# Shaping a nanobody against a Beggiatoa UPF0225 protein

The target is BegalDRAFT_1603, a UPF0225 protein from the bacterium Beggiatoa. The binder is a nanobody (VHH).

Target sequence: MPKKPLINPCPCGSERPLQQCCLLYMQGEVFPPTAEALMRSRYTAYVLGNTDYLRATWHPETCPTTLNLTEAHRWTRLQIVKTQAGSATETQGVVHFKAYYKLPTGRGGRLEEISHFVRIGQQWFYVDGQLCE

Starting nanobody: QVKLQESGGGLVQPGESLTLSCAVSVRLSLFVDLGWYRQAPGKQREMVASINSDGKTDYLDSVKGRFTVSRDNTKNTVKLQMNSLKPEDTAIYYCNAIAIKNFEEHSYWGQGTQVTVSS

This is the structural model for those sequences.
Amino acid sequence: MPKKPLINPCPCGSERPLQQCCLLYMQGEVFPPTAEALMRSRYTAYVLGNTDYLRATWHPETCPTTLNLTEAHRWTRLQIVKTQAGSATETQGVVHFKAYYKLPTGRGGRLEEISHFVRIGQQWFYVDGQLCE
Amino acid sequence: QVKLQESGGGLVQPGESLTLSCAVSVRLSLFVDLGWYRQAPGKQREMVASINSDGKTDYLDSVKGRFTVSRDNTKNTVKLQMNSLKPEDTAIYYCNAIAIKNFEEHSYWGQGTQVTVSS
Repeated sequence: MPKKPLINPCPCGSERPLQQCCLLYMQGEVFPPTAEALMRSRYTAYVLGNTDYLRATWHPETCPTTLNLTEAHRWTRLQIVKTQAGSATETQGVVHFKAYYKLPTGRGGRLEEISHFVRIGQQWFYVDGQLCE
Repeated sequence: QVKLQESGGGLVQPGESLTLSCAVSVRLSLFVDLGWYRQAPGKQREMVASINSDGKTDYLDSVKGRFTVSRDNTKNTVKLQMNSLKPEDTAIYYCNAIAIKNFEEHSYWGQGTQVTVSS
């Protein structure tokens, strides 16, 4: 079926409005229930430049002093390739994703990573990740 | 982990040539940009030459026509051919690589190699 445009669609690719998706997590209305939900919300935070949310959801032992957001890259799509654990009842999760971007020149590119998450209490945190190829 | 190791620096006379080499511990395709910077005593670090993933190069104006940057994806090396060296080229030369990881720009640097052109 042809897709109709959403008003303010969530960048994470859920096909829901931002206000009914990742914005709820970034505003603190609810915690992401899974590692995947956290991954999607952190992707959206990178798209929107929400560094406070990125730091708040970063494991304290791995959170960098300075965030170096890419200013030239326009992130265009997130694809969750695979998850390993990370359910609402688990405390460890792994998310394999691809994120696509365009440069100002119009040339496209892809970031592919395997990211690791832990849940402490009711809140998931990003720990670290590694590049794939 | 990403490691960059420069080699090929040394002491030369004006007009001579040197080839700097940078061994990279991972595949070069992981980087959006590779290049060389230099820093002379009392000066700020400056870009000398860069080469992107498409092979497009850029150079500091004062080295154009004398310096050539290249990459070898099979050997994971970046090279800087420096011809017609002048005393003002004296500096520590650093290999630099830029990658995108976790949606962030990460810059990687080698330890540097000294190039001295006698006056």

The target's site combines aromatic and aliphatic residues, including Tyr46, Trp75, Phe97 and Leu111, with a loop around Asn68 and the positively charged Arg107. Residues are numbered sequentially along each chain, not by an antibody scheme.

All structures and binding effects here come from computation, and none has been measured. Each round makes substitutions in the current lead, the best design so far, and compares the variant with it.

## Round 1: N102S

N102S, in CDR3, ranks worse than the starting design. The binder's Asn102 hydrogen-bonds through its backbone to target Tyr46 and Glu113, while its side chain bonds to Tyr46 and rests against Tyr126. The serine variant cannot be placed reliably, so we can only infer that the shorter side chain fails to replace the amide.

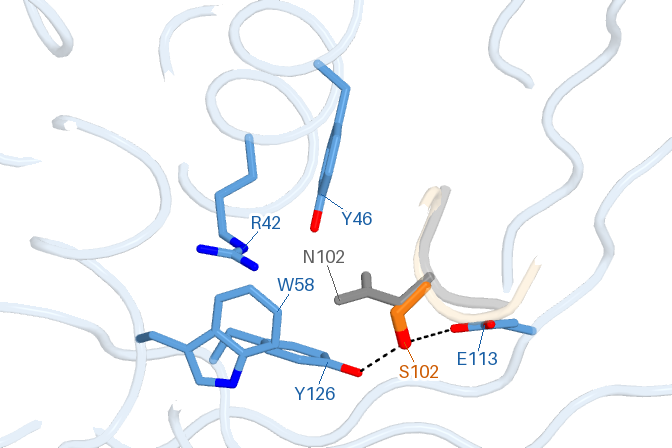
N102S near target Tyr46, Glu113 and Tyr126, with the old side chain in gray, the new one in orange and target residues in blue. The close-ups each come from a single predicted structure, whose polar contacts are dashed; some don't hold up in repeat predictions, and the text doesn't count them.

## Round 2: D58M/N102S

With D58M/N102S, computed binding goes down. The binder's Asp58, in CDR2, has no consistent contact in the starting complex, and the variant's binding geometry is uncertain. Methionine there does not rescue the serine substitution.

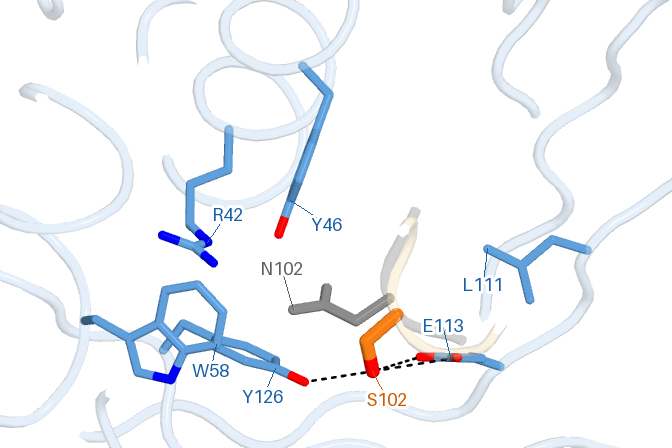
The N102S part of the pair, with target Tyr46, Leu111, Glu113 and Tyr126.

## Round 3: N52D

N52D, in CDR2, leaves predicted affinity about the same and is not kept. The binder's Asn52 has no regular partner, whereas aspartate forms a salt bridge with target Arg107. Meanwhile, binder Asp54 stops packing against that arginine, so the gain and the loss may cancel.

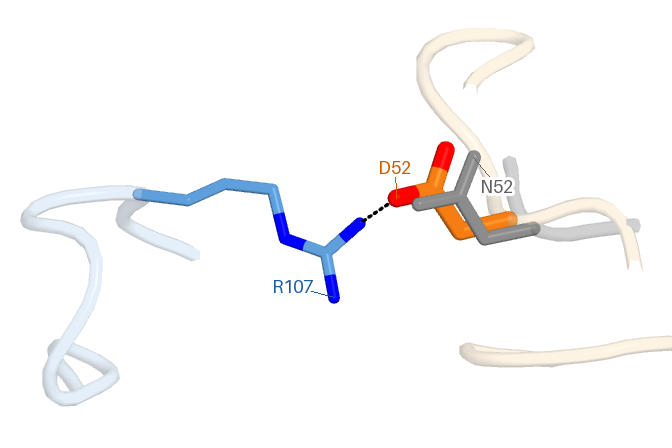
N52D beside target Arg107.

## Round 4: N102R

Predicted affinity is lower with N102R. A long, positive side chain replaces the compact amide beside target Tyr46 and Tyr126, and no dependable complex emerges. Arginine is a good hydrogen-bond donor, which suggests that this ability alone is not enough here.

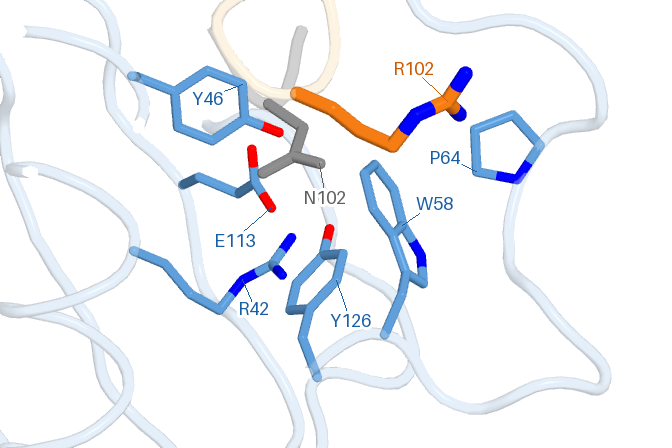
N102R with target Arg42, Tyr46, Trp58 and Tyr126.

## Round 5: N102V

The N102V variant ranks worse. Valine is close to asparagine in size, but it branches near the backbone and cannot make the side-chain hydrogen bond to target Tyr46. Its placement is unresolved. The starting arrangement appears to depend on asparagine's particular shape and polarity.

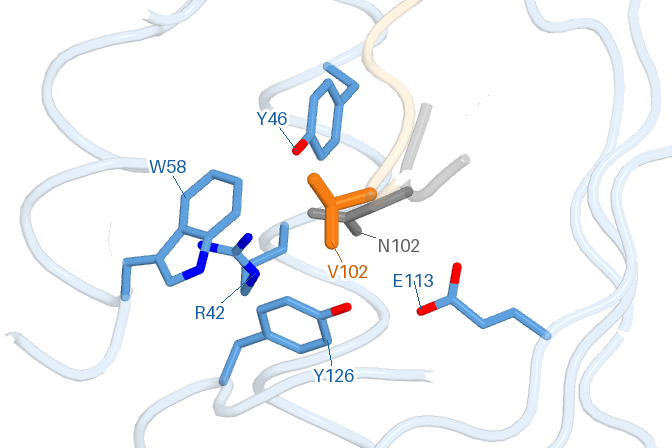
N102V with target Tyr46, Glu113 and Tyr126.

## Round 6: F103L/E104Q

Computed binding goes down with F103L/E104Q, both in CDR3. In the current lead, Phe103 sits in a hydrophobic pocket formed by target Met39, Tyr43, Tyr46, Trp75, Phe97, Ala99 and Leu111. Binder Glu104 lies against target Tyr46, Leu67 and Asn68. The variant removes a ring and a charge together and yields no trustworthy structure, so neither substitution can be singled out.

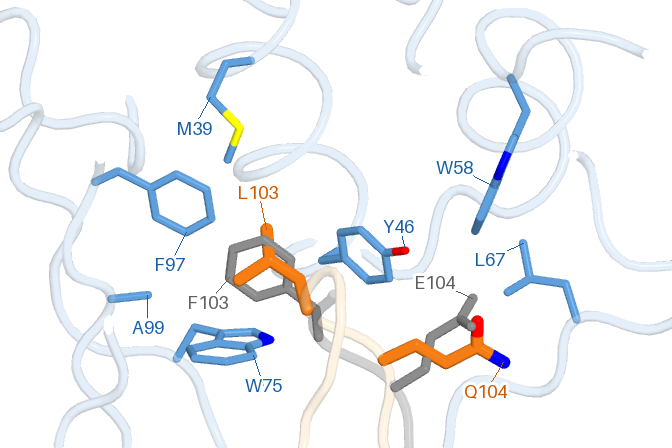
F103L/E104Q with target Tyr46, Leu67, Trp75 and Phe97.

## Round 7: R27I/F103W

R27I/F103W has lower predicted affinity. The binder's Arg27, in CDR1, only grazes target Glu133, while its Phe103 occupies the pocket. Tryptophan may be too bulky there, but with paired substitutions and an uncertain complex, that remains conjecture.

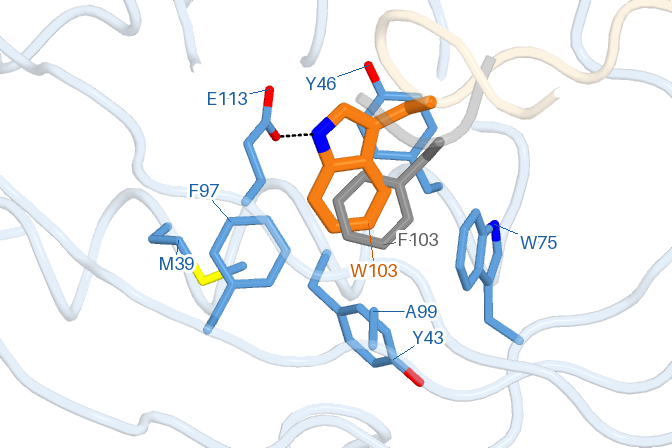
F103W among target Met39, Tyr43, Tyr46, Trp75 and Phe97.

## Round 8: N102W/E104V

Together, N102W/E104V rank worse. A large indole replaces the amide that bonds to target Tyr46, and a short hydrophobic group replaces the glutamate beside target Leu67 and Asn68. Either could disturb CDR3, and the prediction does not settle how this variant sits.

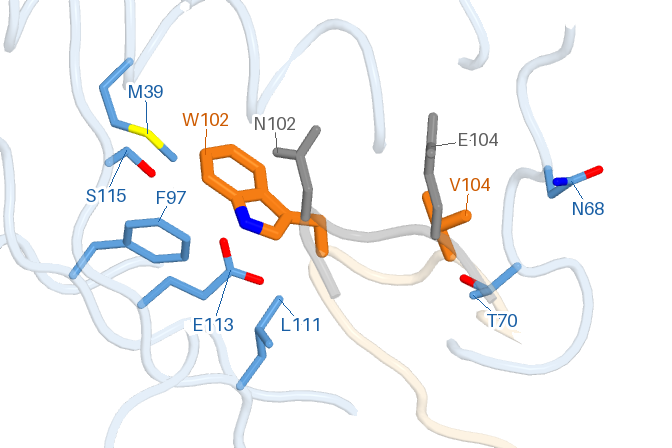
N102W/E104V overlaid on the earlier design's pose, with target Asn68, Phe97, Leu111 and Glu113.

## Round 9: F103M

With F103M alone, computed binding goes down, and the starting design remains the current lead. Methionine is hydrophobic but lacks the rigid ring that lies among target Tyr46, Trp75 and Phe97. Its own contacts cannot be assigned reliably. With the rest of the loop unchanged, hydrophobicity alone seems insufficient.

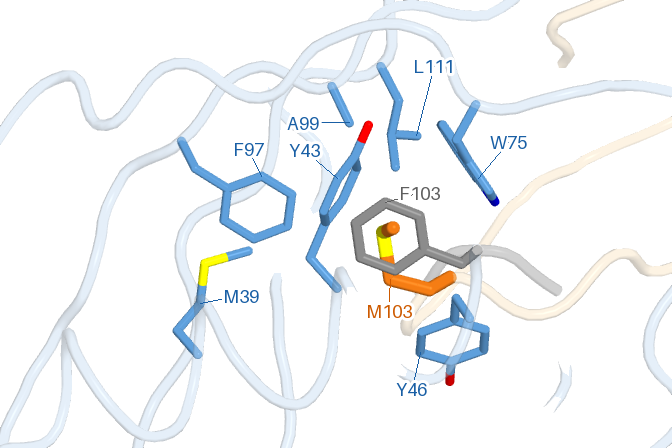
F103M among target Tyr46, Trp75, Phe97 and Leu111.

## Round 10: F103L/E105F

F103L/E105F ranks far better and becomes the current lead. The binder's Glu105, in CDR3, only brushes target Asn68 and Thr70, whereas phenylalanine nestles against target Glu71, Arg74, Trp75 and Tyr101. A ring plausibly suits these aromatic faces and the nonpolar stems of the charged residues. Binder Leu103 covers less of the pocket than phenylalanine, but retains target Tyr46, Trp75, Phe97 and Leu111 and adds a hydrogen bond from its backbone to Trp75.

The nanobody also shifts. Its Val32 and Asp33, in CDR1, now meet target Tyr101 and Leu103 respectively, and framework Met47 reaches target Thr105. Binder Asp54 loses its packing and salt bridge with target Arg107, and binder Ile100 leaves target His73. This round alone cannot divide the credit between the substitutions.

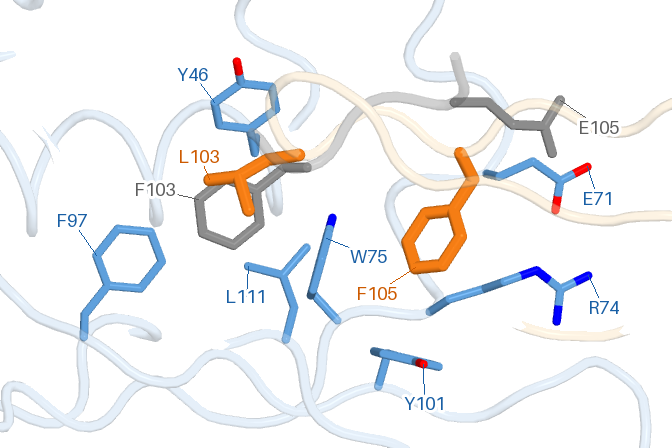
F103L/E105F with target Tyr46, Glu71, Arg74, Trp75 and Tyr101.

## Round 11: D58M/E104Q

Predicted affinity is essentially unchanged by D58M/E104Q, so the current lead stays. In the shifted complex, binder Asp58 touches target Thr105 and forms a salt bridge with Arg107. Methionine touches both but cannot pair charges, although binder Asp33, Ser50 and Lys56 pick up polar interactions with that arginine. Binder Gln104 preserves glutamate's hydrogen bond to the backbone of target Asn68. A level result like this can conceal opposing effects.

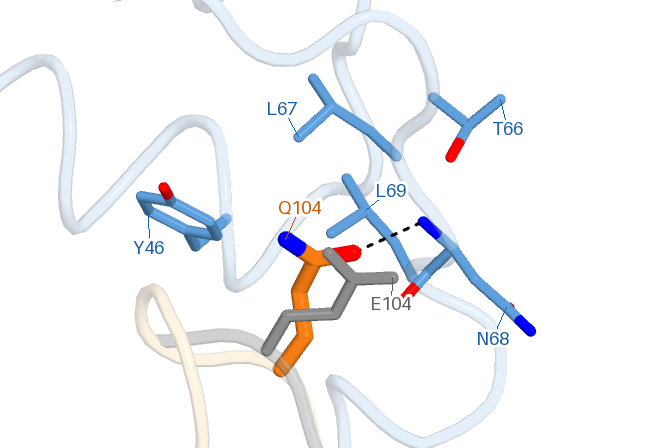
The E104Q part of the pair, with target Leu67, Asn68 and Leu69.

## Round 12: E104Q

With E104Q alone, computed binding goes up, and the substitution joins the current lead. Glutamine keeps the contact with target Leu67 and the bond to the Asn68 backbone, while its other packing moves from Asn68 to Leu69. A neutral amide may be easier to accommodate among leucines than a carboxylate.

Round 11 differs from this design only by D58M, which therefore appears to cancel the gain. The round 6 variant, which ranks below the start, lacks only E105F. Binder Phe105 is thus decisive for predicted affinity when Leu103 and Gln104 accompany it.

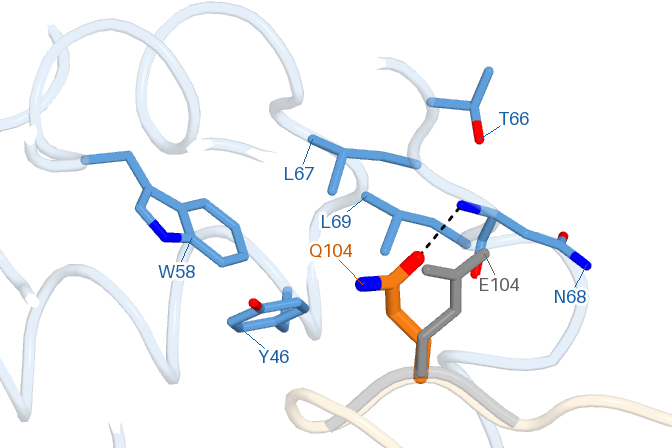
E104Q with target Tyr46, Leu67, Asn68 and Leu69.

## Round 13: K101A/N102S

K101A/N102S ranks about the same and is not carried forward. Neither lysine nor alanine at CDR3 position 101 engages the target consistently. Binder Ser102, like asparagine, bonds through its backbone to target Tyr46 and touches Trp58, though neighbouring CDR3 contacts with target Leu111 and Leu69 drop away. Compare round 1: the asparagine side chain no longer bonds to Tyr46, which may be why serine is now tolerated.

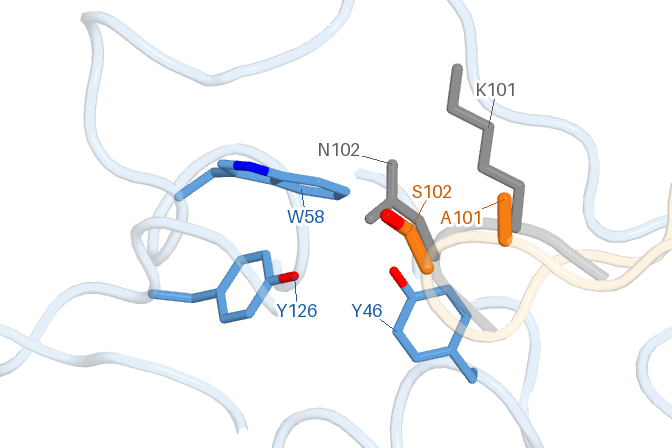
K101A/N102S with target Tyr46, Trp58 and Tyr126.

## Round 14: I98L/I100V

Predicted affinity is lower for I98L/I100V, both in CDR3. Binder Ile98 rests on target Pro104, whereas leucine only skims that proline and target Leu103. Binder Val100 keeps isoleucine's partners, target Trp75, Tyr101 and Leu111, with less bulk. Elsewhere the loop gains contacts with target Tyr43, Asn68 and Tyr126 and loses Leu69. Looser hydrophobic packing may outweigh those gains, although neither substitution is tested alone.

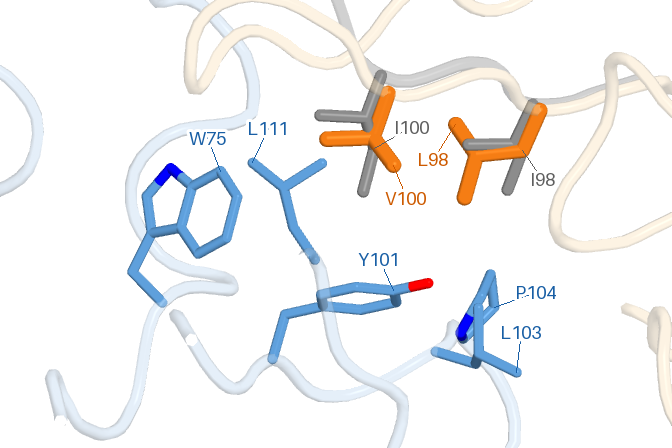
I98L/I100V with target Trp75, Tyr101, Pro104 and Leu111.

## Round 15: K56S

Computed binding goes down with K56S, in CDR2. The binder's Lys56 lies against target Arg107, which serine hardly reaches, and binder Asp58 also loses touch with target Thr105. Despite the like charges, lysine's long carbon chain probably offers the arginine a useful surface.

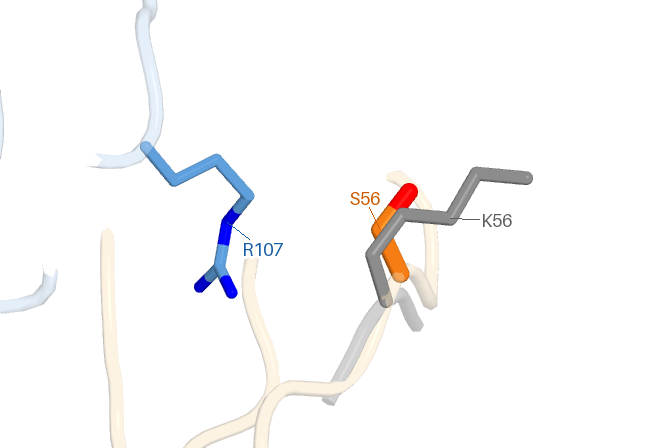
K56S beside target Arg107.

## Round 16: L103K

The binder substitution L103K ranks worse. Lysine keeps the interactions with target Tyr46, Trp75 and Leu111, and adds a salt bridge to Glu113 and a hydrogen bond to Tyr126, but loses Phe97. Elsewhere, binder Ser107 gains a bond to target Glu71, while binder Asp58 and Gln104 part from target Thr105 and Leu69. The new bonds may not repay the cost of stripping water from a charge in a hydrophobic pocket.

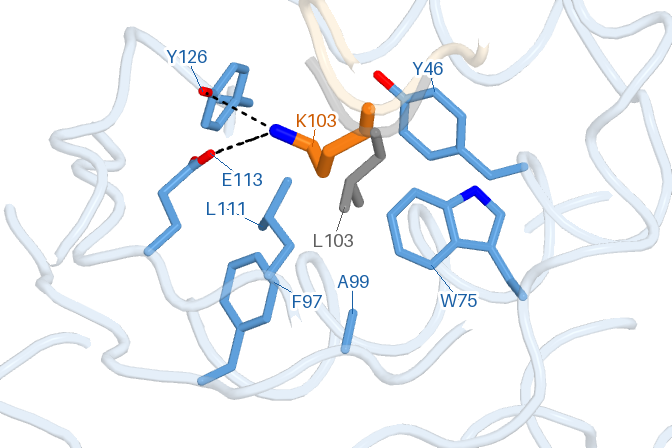
L103K with target Trp75, Phe97, Glu113 and Tyr126.

## Round 17: K56Y/D58P

K56Y/D58P gives lower predicted affinity. In the current lead, both of these CDR2 positions contact target Arg107. Tyrosine finds no lasting partner, and proline retains only target Thr105, giving up the salt bridge. Releasing the arginine is a likely explanation, though the share of each substitution is unknown.

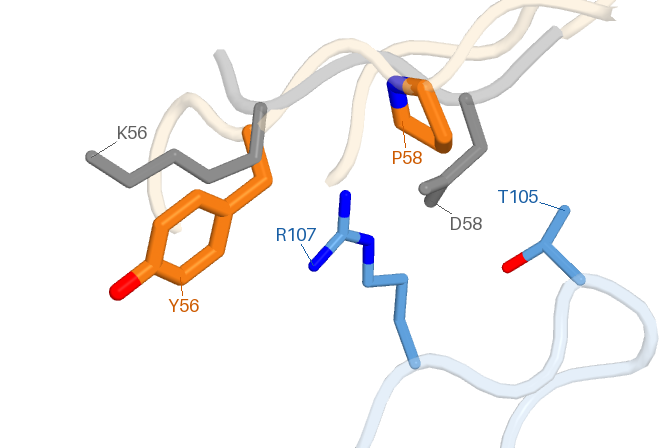
K56Y/D58P with target Thr105 and Arg107.

## Round 18: S50N/N102L

Computed binding holds about level with S50N/N102L, and the pair is not adopted. In CDR2, Asn50 meets target Thr105 more fully than serine does. Binder Leu102 keeps the backbone bond to target Tyr46 and the contact with Trp58, and also reaches Pro64. Binder Gln104 loses target Leu69, which may offset the added packing.

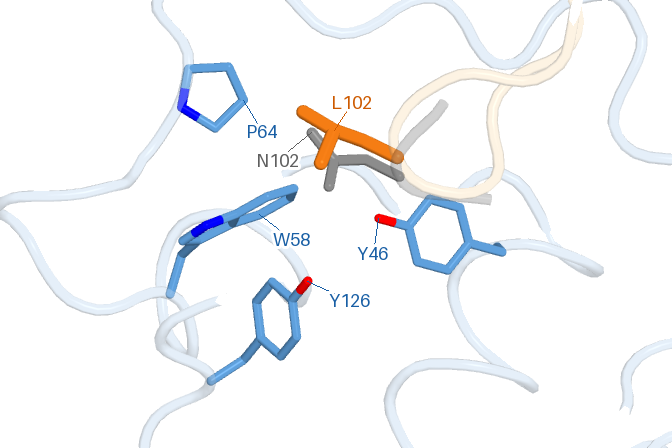
N102L with target Tyr46, Trp58, Pro64 and Tyr126.

## The best design and what the target favors

The best design is the lead from round 12, carrying F103L/E104Q/E105F. It ranks far better than the start, and its interface is predicted with confidence.

Final nanobody: QVKLQESGGGLVQPGESLTLSCAVSVRLSLFVDLGWYRQAPGKQREMVASINSDGKTDYLDSVKGRFTVSRDNTKNTVKLQMNSLKPEDTAIYYCNAIAIKNLQFHSYWGQGTQVTVSS

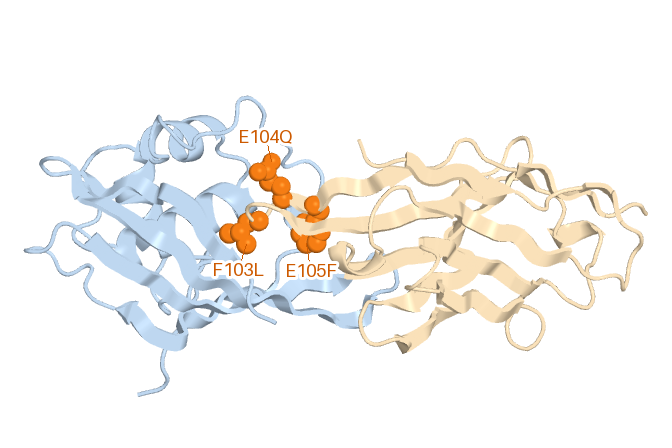
The whole final complex, with the target in pale blue, the binder in pale orange and the F103L/E104Q/E105F side chains as orange spheres.

The predictions favor a largely hydrophobic CDR3 gathered around target Trp75. They favor an aromatic ring at binder position 105 against target Trp75 and Tyr101, leucine at 103 in the pocket when that ring is present, and a neutral amide at 104 along the target loop from Leu67 to Leu69. The binder's isoleucines at 98 and 100 are best kept as a pair. In this arrangement, binder position 102 bonds through its backbone and accepts serine or leucine in the combinations tried.

Outside CDR3, binder Val32, Asp33 and Met47 meet the target stretch from Tyr101 to Thr105, though no round varies them. Beside target Arg107, the predictions favor the long lysine at binder position 56 and a negative charge at 58.

They disfavor a positive charge in the hydrophobic pocket, substitutions that release target Arg107, and replacing binder Asn102 or Phe103 while the starting arrangement is still in place.